# An antibody Fv at the proline–tyrosine loop of a DUF2442 protein

A proline sits in a loop of the target, a DUF2442 domain-containing protein from Bacteroidota, flanked by a histidine and a tyrosine. A short helix and an acidic loop lie nearby. Everything said here about structures and binding rests on computational predictions, with nothing measured.

Target: MGENTRAKDKGEKRKNHQKNVNLQVVTAKWIEGYKIQIGFNDVSQQLVDFGPYLATHSHPYIDPYKELDQFKTFHIDRGNLVWGEDWDMIFPTWKLHRGYL

Starting Fv: VH: EVQLQESGPSLVKPSQTLSLTCSVTGDSVSSESWSWIRKFPGNKLEYMGYIDDEGDTGYHPSLKSRISITRDTSKNQHYLQLSSVTTEDTATYYCANITLEYWGEGTLVTVSA VL: DIVLTQSPATLSVTPGDSVSLSCRASQSVRNFLHWYQQKSHESPRLLIKYVKKLHSGIPSRFSGSGSGTDFTLSINSVETEDFGMYFCQQIKGEIYTFGGGTKLEIK

Predicted complex (target, then binder):
Amino acid sequence: MGENTRAKDKGEKRKNHQKNVNLQVVTAKWIEGYKIQIGFNDVSQQLVDFGPYLATHSHPYIDPYKELDQFKTFHIDRGNLVWGEDWDMIFPTWKLHRGYL
Amino acid sequence: EVQLQESGPSLVKPSQTLSLTCSVTGDSVSSESWSWIRKFPGNKLEYMGYIDDEGDTGYHPSLKSRISITRDTSKNQHYLQLSSVTTEDTATYYCANITLEYWGEGTLVTVSA
Amino acid sequence: DIVLTQSPATLSVTPGDSVSLSCRASQSVRNFLHWYQQKSHESPRLLIKYVKKLHSGIPSRFSGSGSGTDFTLSINSVETEDFGMYFCQQIKGEIYTFGGGTKLEIK
């Protein structure tokens, strides 16, 4: 169990589907509030609202990113949308791709 | 505001199981994650473990074989069980939320023959 | 486990003095470090989150600094209600750990 495992999404276990093996985040743009417009390597896009997740979860790795200035520090690393230099908060790419967490 | 209160026996014999209850009152507590912490004589604090809002637990490695944290969301309670206690388990036991912003009053548990 | 070493073990001061308490980690905890106060017969009270974020209701005379492995809690002009134990805590590792504490007592 890695150091940042507790900050990772603890929701539904990621299902292994052939199409989802290579799914990658390629663009991410903050829109407003806790909403990010996310583009994927399959040319699709999703507007994902992180607000509901952040309002219902409390964890020391997640809680800093409830402050909007900190939320906006996301970046793309190896095809994943991540927060923090140690991947403090991440979400399975397939959940981002479906448009809701 | 969230309030926490520990309850349980103050004296436990060696080899028995220590059982404590944390009762939680205040705002919407059923979706929160909870922790147990103890303070030994000499002011040493030890984080024992947690139970999260999905019922998953994480435990201090030194306690993993003896500890169980469970919850009953309908009663807004969570529970600590520590089996096979020795005198070295004598401590003040606290419950808290996972971010340790809210703490119970603490209860002293003495393990003695 | 990440070991936190607090120094000094005891600090004797007069109300009005300004003080600094040290916490050093055995490996980097980045900014995942909190400070707590505990007075006799009371539960710990969260003072500062993430090195320097003052917790709600905590007086502004408390402040924190540092990063990585070397951290400081400062109290500007100690008040009589400030005497007690102070603990640092790291939340970077798989298991949280606390420092051994610094006792702040009246000279």

Residues are numbered sequentially along each chain, with binder positions marked VH or VL. Each mutant is built on the running best and compared with it.

## The rim and the proline loop

As long as VH D52R and VL E94T are included, the binder is predicted to underperform the starting design. VH D52 forms a salt bridge with target K10, while VL E94 only grazes the target's N-terminus. Arginine might repel the lysine, but the mutant has no reliable pose in which to check.

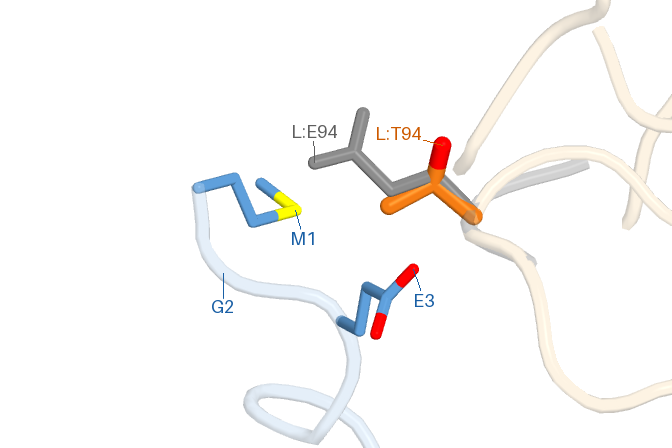
VL E94T near target M1, G2 and E3, overlaid on the earlier pose, with the old side chain gray, the new one orange and the target blue. These views use one predicted model apiece and draw its polar contacts as dashes; the discussion ignores those that don't recur across predictions.

The status of VL I91L/K92V is diminished predicted affinity. In CDR-L3, I91 rests on target P60, and K92 pairs with target D86 and makes a backbone hydrogen bond to target Y61. The new pose is uncertain, though valine cannot supply that salt bridge.

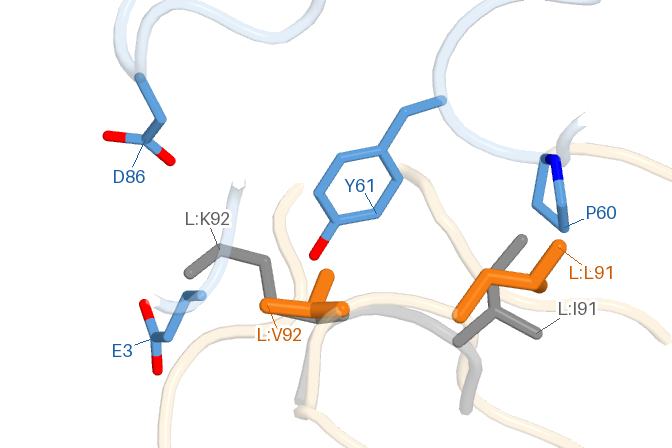
VL I91L/K92V with target P60, Y61 and D86, overlaid on the earlier pose.

If VH Y50E and VL F32M are applied, predicted binding goes down. VH Y50 has no persistent contact, whereas VL F32 lies against target Y61 and D88. Flexible methionine may replace the flat ring poorly, but the mutant cannot be placed with confidence.

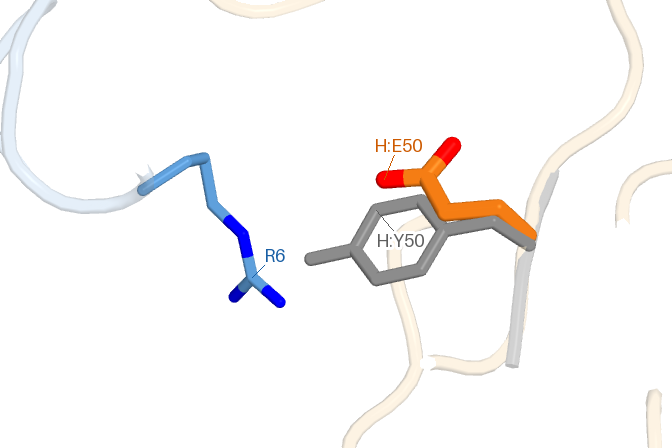
VH Y50E near target R6, overlaid on the earlier pose.

In this model, VH E32D/E54I appears to leave binding no better or worse. The glutamates merely brush the target, VH E32 at S58 and VH E54 at K10 and G11, so there may be little to lose. The mutant's pose is unresolved, and it is not kept.

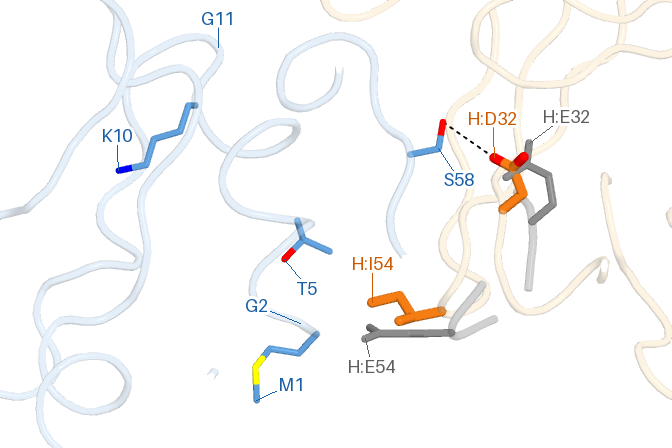
VH E32D/E54I with target S58, K10 and G11.

When VH D52E and VL F32L are introduced, modelled binding weakens. The first lengthens the acid facing target K10, and the second removes the ring beside target Y61. Without a dependable pose, either could be responsible.

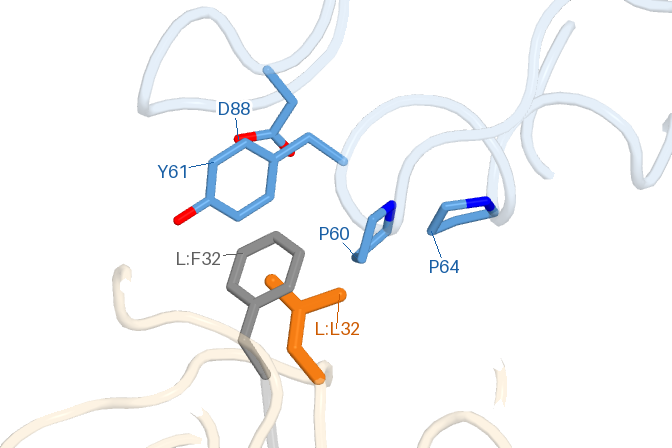
VL F32L with target P60, Y61, P64 and D88.

With VH S33F and VL I91D, the binder is expected to underperform the running best. VH S33 lightly touches target S58, and VL I91 covers target P60. Burying a carboxylate against proline is plausibly costly, as is crowding by phenylalanine, but no clear pose emerges.

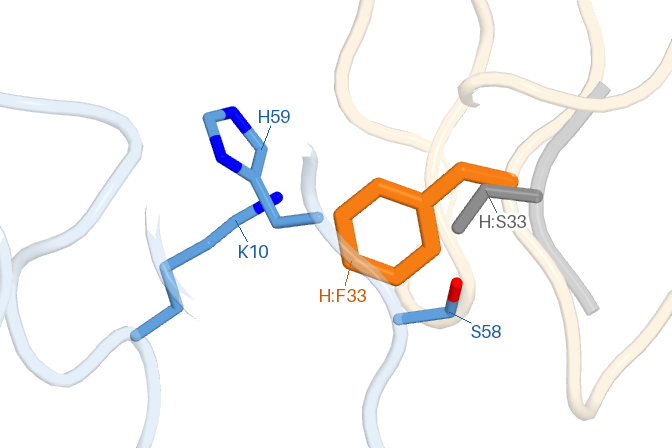
VH S33F near target K10, S58 and H59, overlaid on the earlier pose.

## The acidic loop and the periphery

For VH E54D with VL K92R, predicted affinity is greatly improved. VH D54 still only skims target K10. VL R92 keeps the lysine's links to target Y61 and D86, adding a salt bridge to target E85 and a backbone hydrogen bond to target R6. Its broad guanidinium group seems suited to spanning neighbouring acids, although the edits are not tested separately. Both enter the running best.

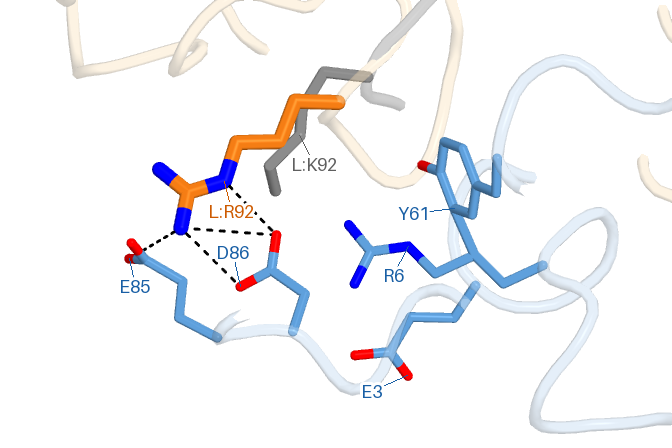
VL K92R with target R6, Y61, E85 and D86.

If VH G58T and VL R30L are applied, computed binding falls sharply. VH G58 is in slight contact with target M1, while VL R30, in CDR-L1, lies along target E85 and D86 and forms salt bridges with D86 and D88. The mutant lacks a trustworthy pose, but leaving these acids facing leucine is a likely cost.

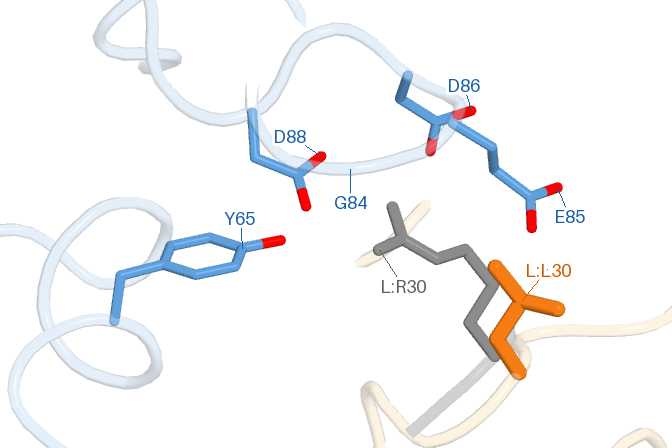
VL R30L with target E85, D86 and D88, overlaid on the earlier pose.

VH D54N with VL I95N appears, in the model, to make little difference to binding. VH 54 gives up a faint contact with target K10, and VL 95 has no steady partner before or after. The running best stands.

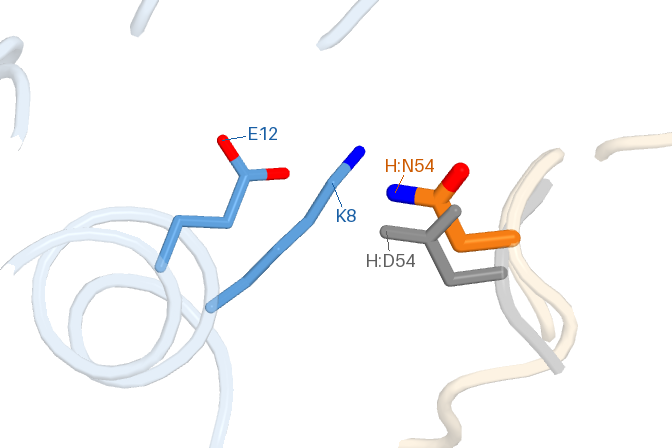
VH D54N near target K8 and E12, with the old binder overlaid on the new pose.

When VL R92Y is introduced, predicted binding is severely weakened, and the pose becomes uncertain. This single edit shows that the position matters. Tyrosine offers bulk and a hydroxyl, but no positive charge for target E85 and D86, which probably explains the loss.

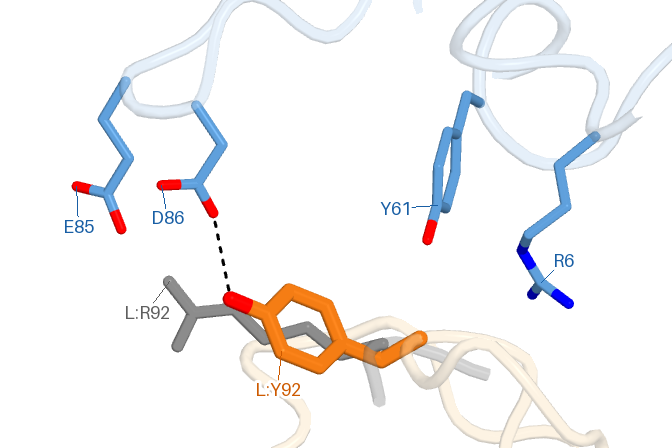
VL R92Y with target R6, Y61, E85 and D86.

## CDR-L3 and CDR-H3 around target P60 and Y61

As long as VL G93T is included, the binder is predicted to outbind the running best. Glycine only grazes target Y61, whereas threonine makes a backbone hydrogen bond to it. The pose shifts, and VL E94 gains a similar bond. The β-branched residue may hold CDR-L3 in a shape suited to this pairing. The edit is carried forward.

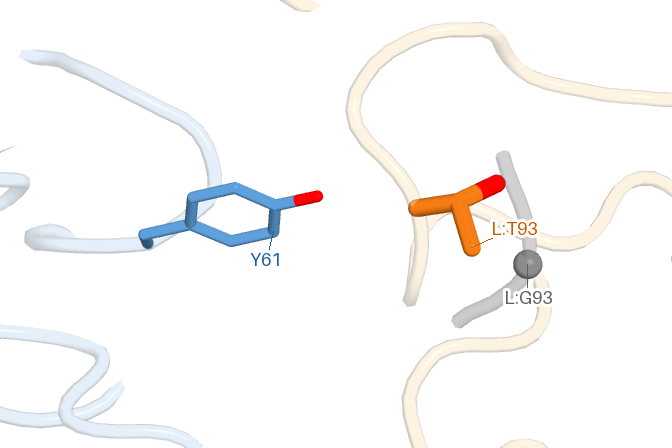
VL G93T beside target Y61.

The status of VH T99N with VL I91F is improved predicted affinity. In CDR-H3, position 99 trades packing on target P60 for hydrogen bonds to target S58 and D63, which suit an amide. VL F91 keeps the P60 contact and the backbone bond to target Y61 that isoleucine makes in the running best, and also packs against Y61. Elsewhere, VL R30 gains a salt bridge to target E85, while VL K53 loses one to target E67. The edits share the credit, and both are kept.

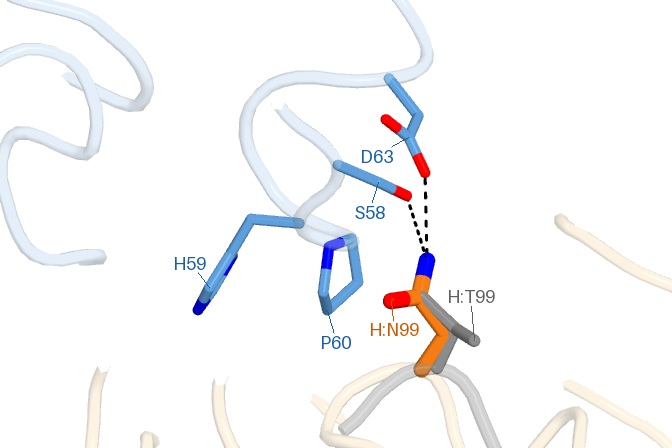
VH T99N with target S58, H59, P60 and D63.

If VH N99Y and VL Y50V are applied, modelled binding drops steeply. VH N99 bonds to target S58 and D63, while VL Y50 hydrogen-bonds to the backbone of target P60 and rests on target P64. Tyrosine may be too large for the first site and valine too short for the second, though no firm pose confirms this.

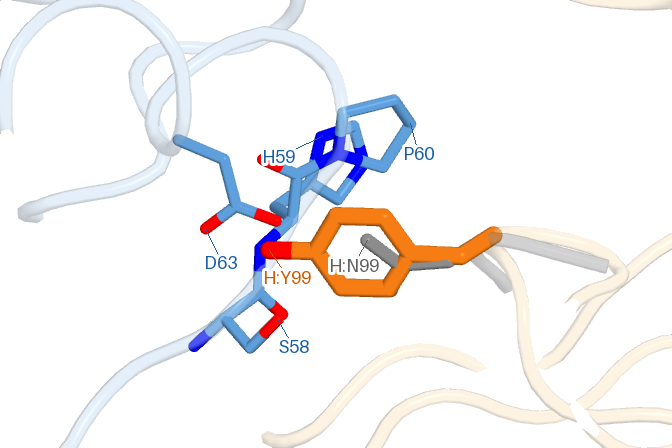
VH N99Y with target S58, P60 and D63, overlaid on the earlier pose.

## The light-chain face and CDR-H2

In this model, VL R92G leaves the binder far worse at binding. The backbone bond to target Y61 survives, but the salt bridges to target E85 and D86 vanish. As the pose shifts, VL R30 loses its hold on target E85 and VL F32 leaves target D88. The arginine side chain thus seems to anchor its neighbours too.

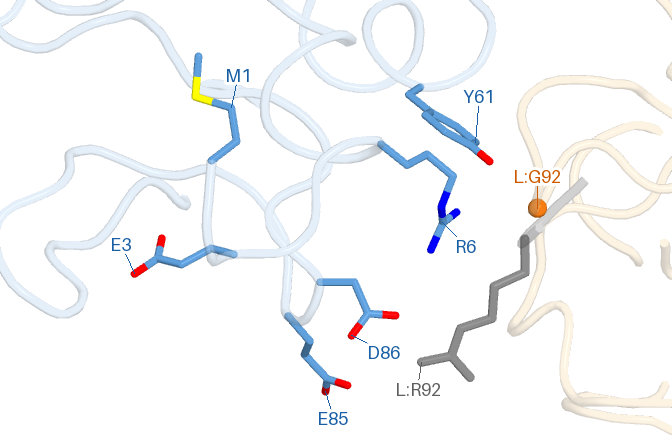
VL R92G with target Y61, E85 and D86.

When VL F32W/T93Y is introduced, predicted binding is much weakened. VL W32 retains target Y61 and D88 and also reaches target P64, but VL Y93 merely brushes Y61, losing threonine's backbone bond. That loss or tryptophan's bulk could be the cause, and the added packing does not compensate.

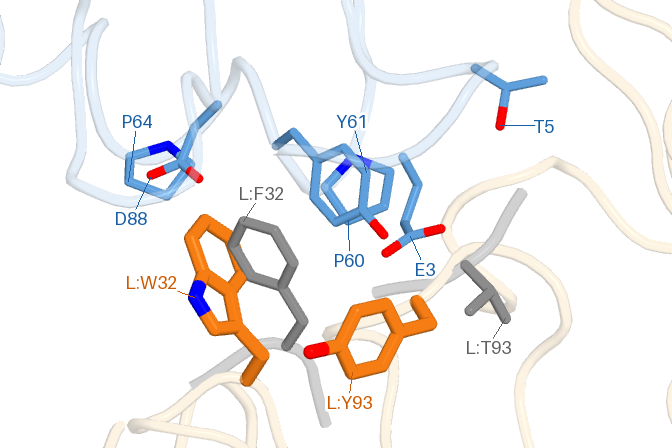
VL F32W/T93Y with target Y61, P64 and D88.

With VH D52Y and VL Y50V, the binder is expected to fall far short of the running best, and its pose is ill-defined. VH D52 by now has no lasting contact, so suspicion falls on losing VL Y50's grip on target P60 and P64. The valine edit is never tested alone, however.

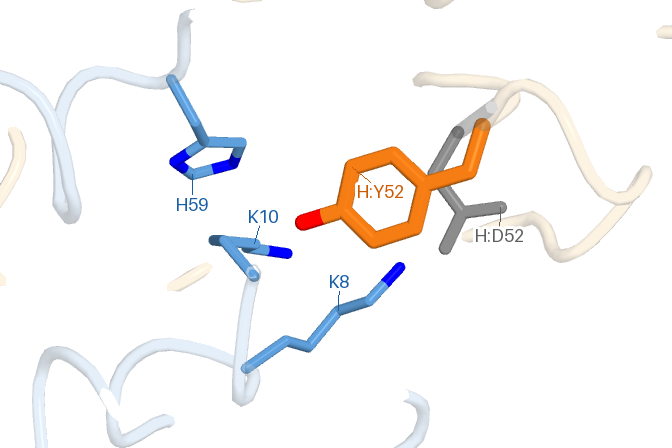
VH D52Y near target K8, K10 and H59, overlaid on the earlier pose.

## The whole interface

The best design carries VH E54D/T99N and VL I91F/K92R/G93T. It has a confidently modelled interface and is predicted to bind far better than the start.

Final Fv: VH: EVQLQESGPSLVKPSQTLSLTCSVTGDSVSSESWSWIRKFPGNKLEYMGYIDDDGDTGYHPSLKSRISITRDTSKNQHYLQLSSVTTEDTATYYCANINLEYWGEGTLVTVSA VL: DIVLTQSPATLSVTPGDSVSLSCRASQSVRNFLHWYQQKSHESPRLLIKYVKKLHSGIPSRFSGSGSGTDFTLSINSVETEDFGMYFCQQFRTEIYTFGGGTKLEIK

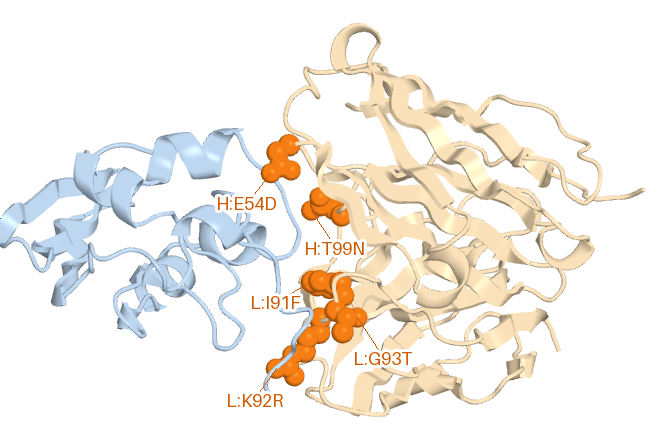
The final complex, with the target pale blue, the binder pale orange and the changed side chains as orange spheres.

The predictions favor aromatic rings around target P60, Y61 and P64, supplied by VL F32, Y50 and F91, with VH I98 against target H59 and P60. They favor arginines at VL 30 and 92 for target E85, D86 and D88, threonine at VL 93 for backbone bonding to target Y61, and asparagine at VH 99 for target S58 and D63. VH D54 and D56 pair with target K13 in the final model, although position 54 appears tolerant of other side chains.

The clearest evidence comes from single edits, which support threonine at VL 93 and argue against uncharged residues at VL 92. Paired edits suggest, less firmly, avoiding the loss of VL R30 or Y50, a smaller or larger residue at VL 32, an acid against the proline, and tyrosine at VL 93 or VH 99.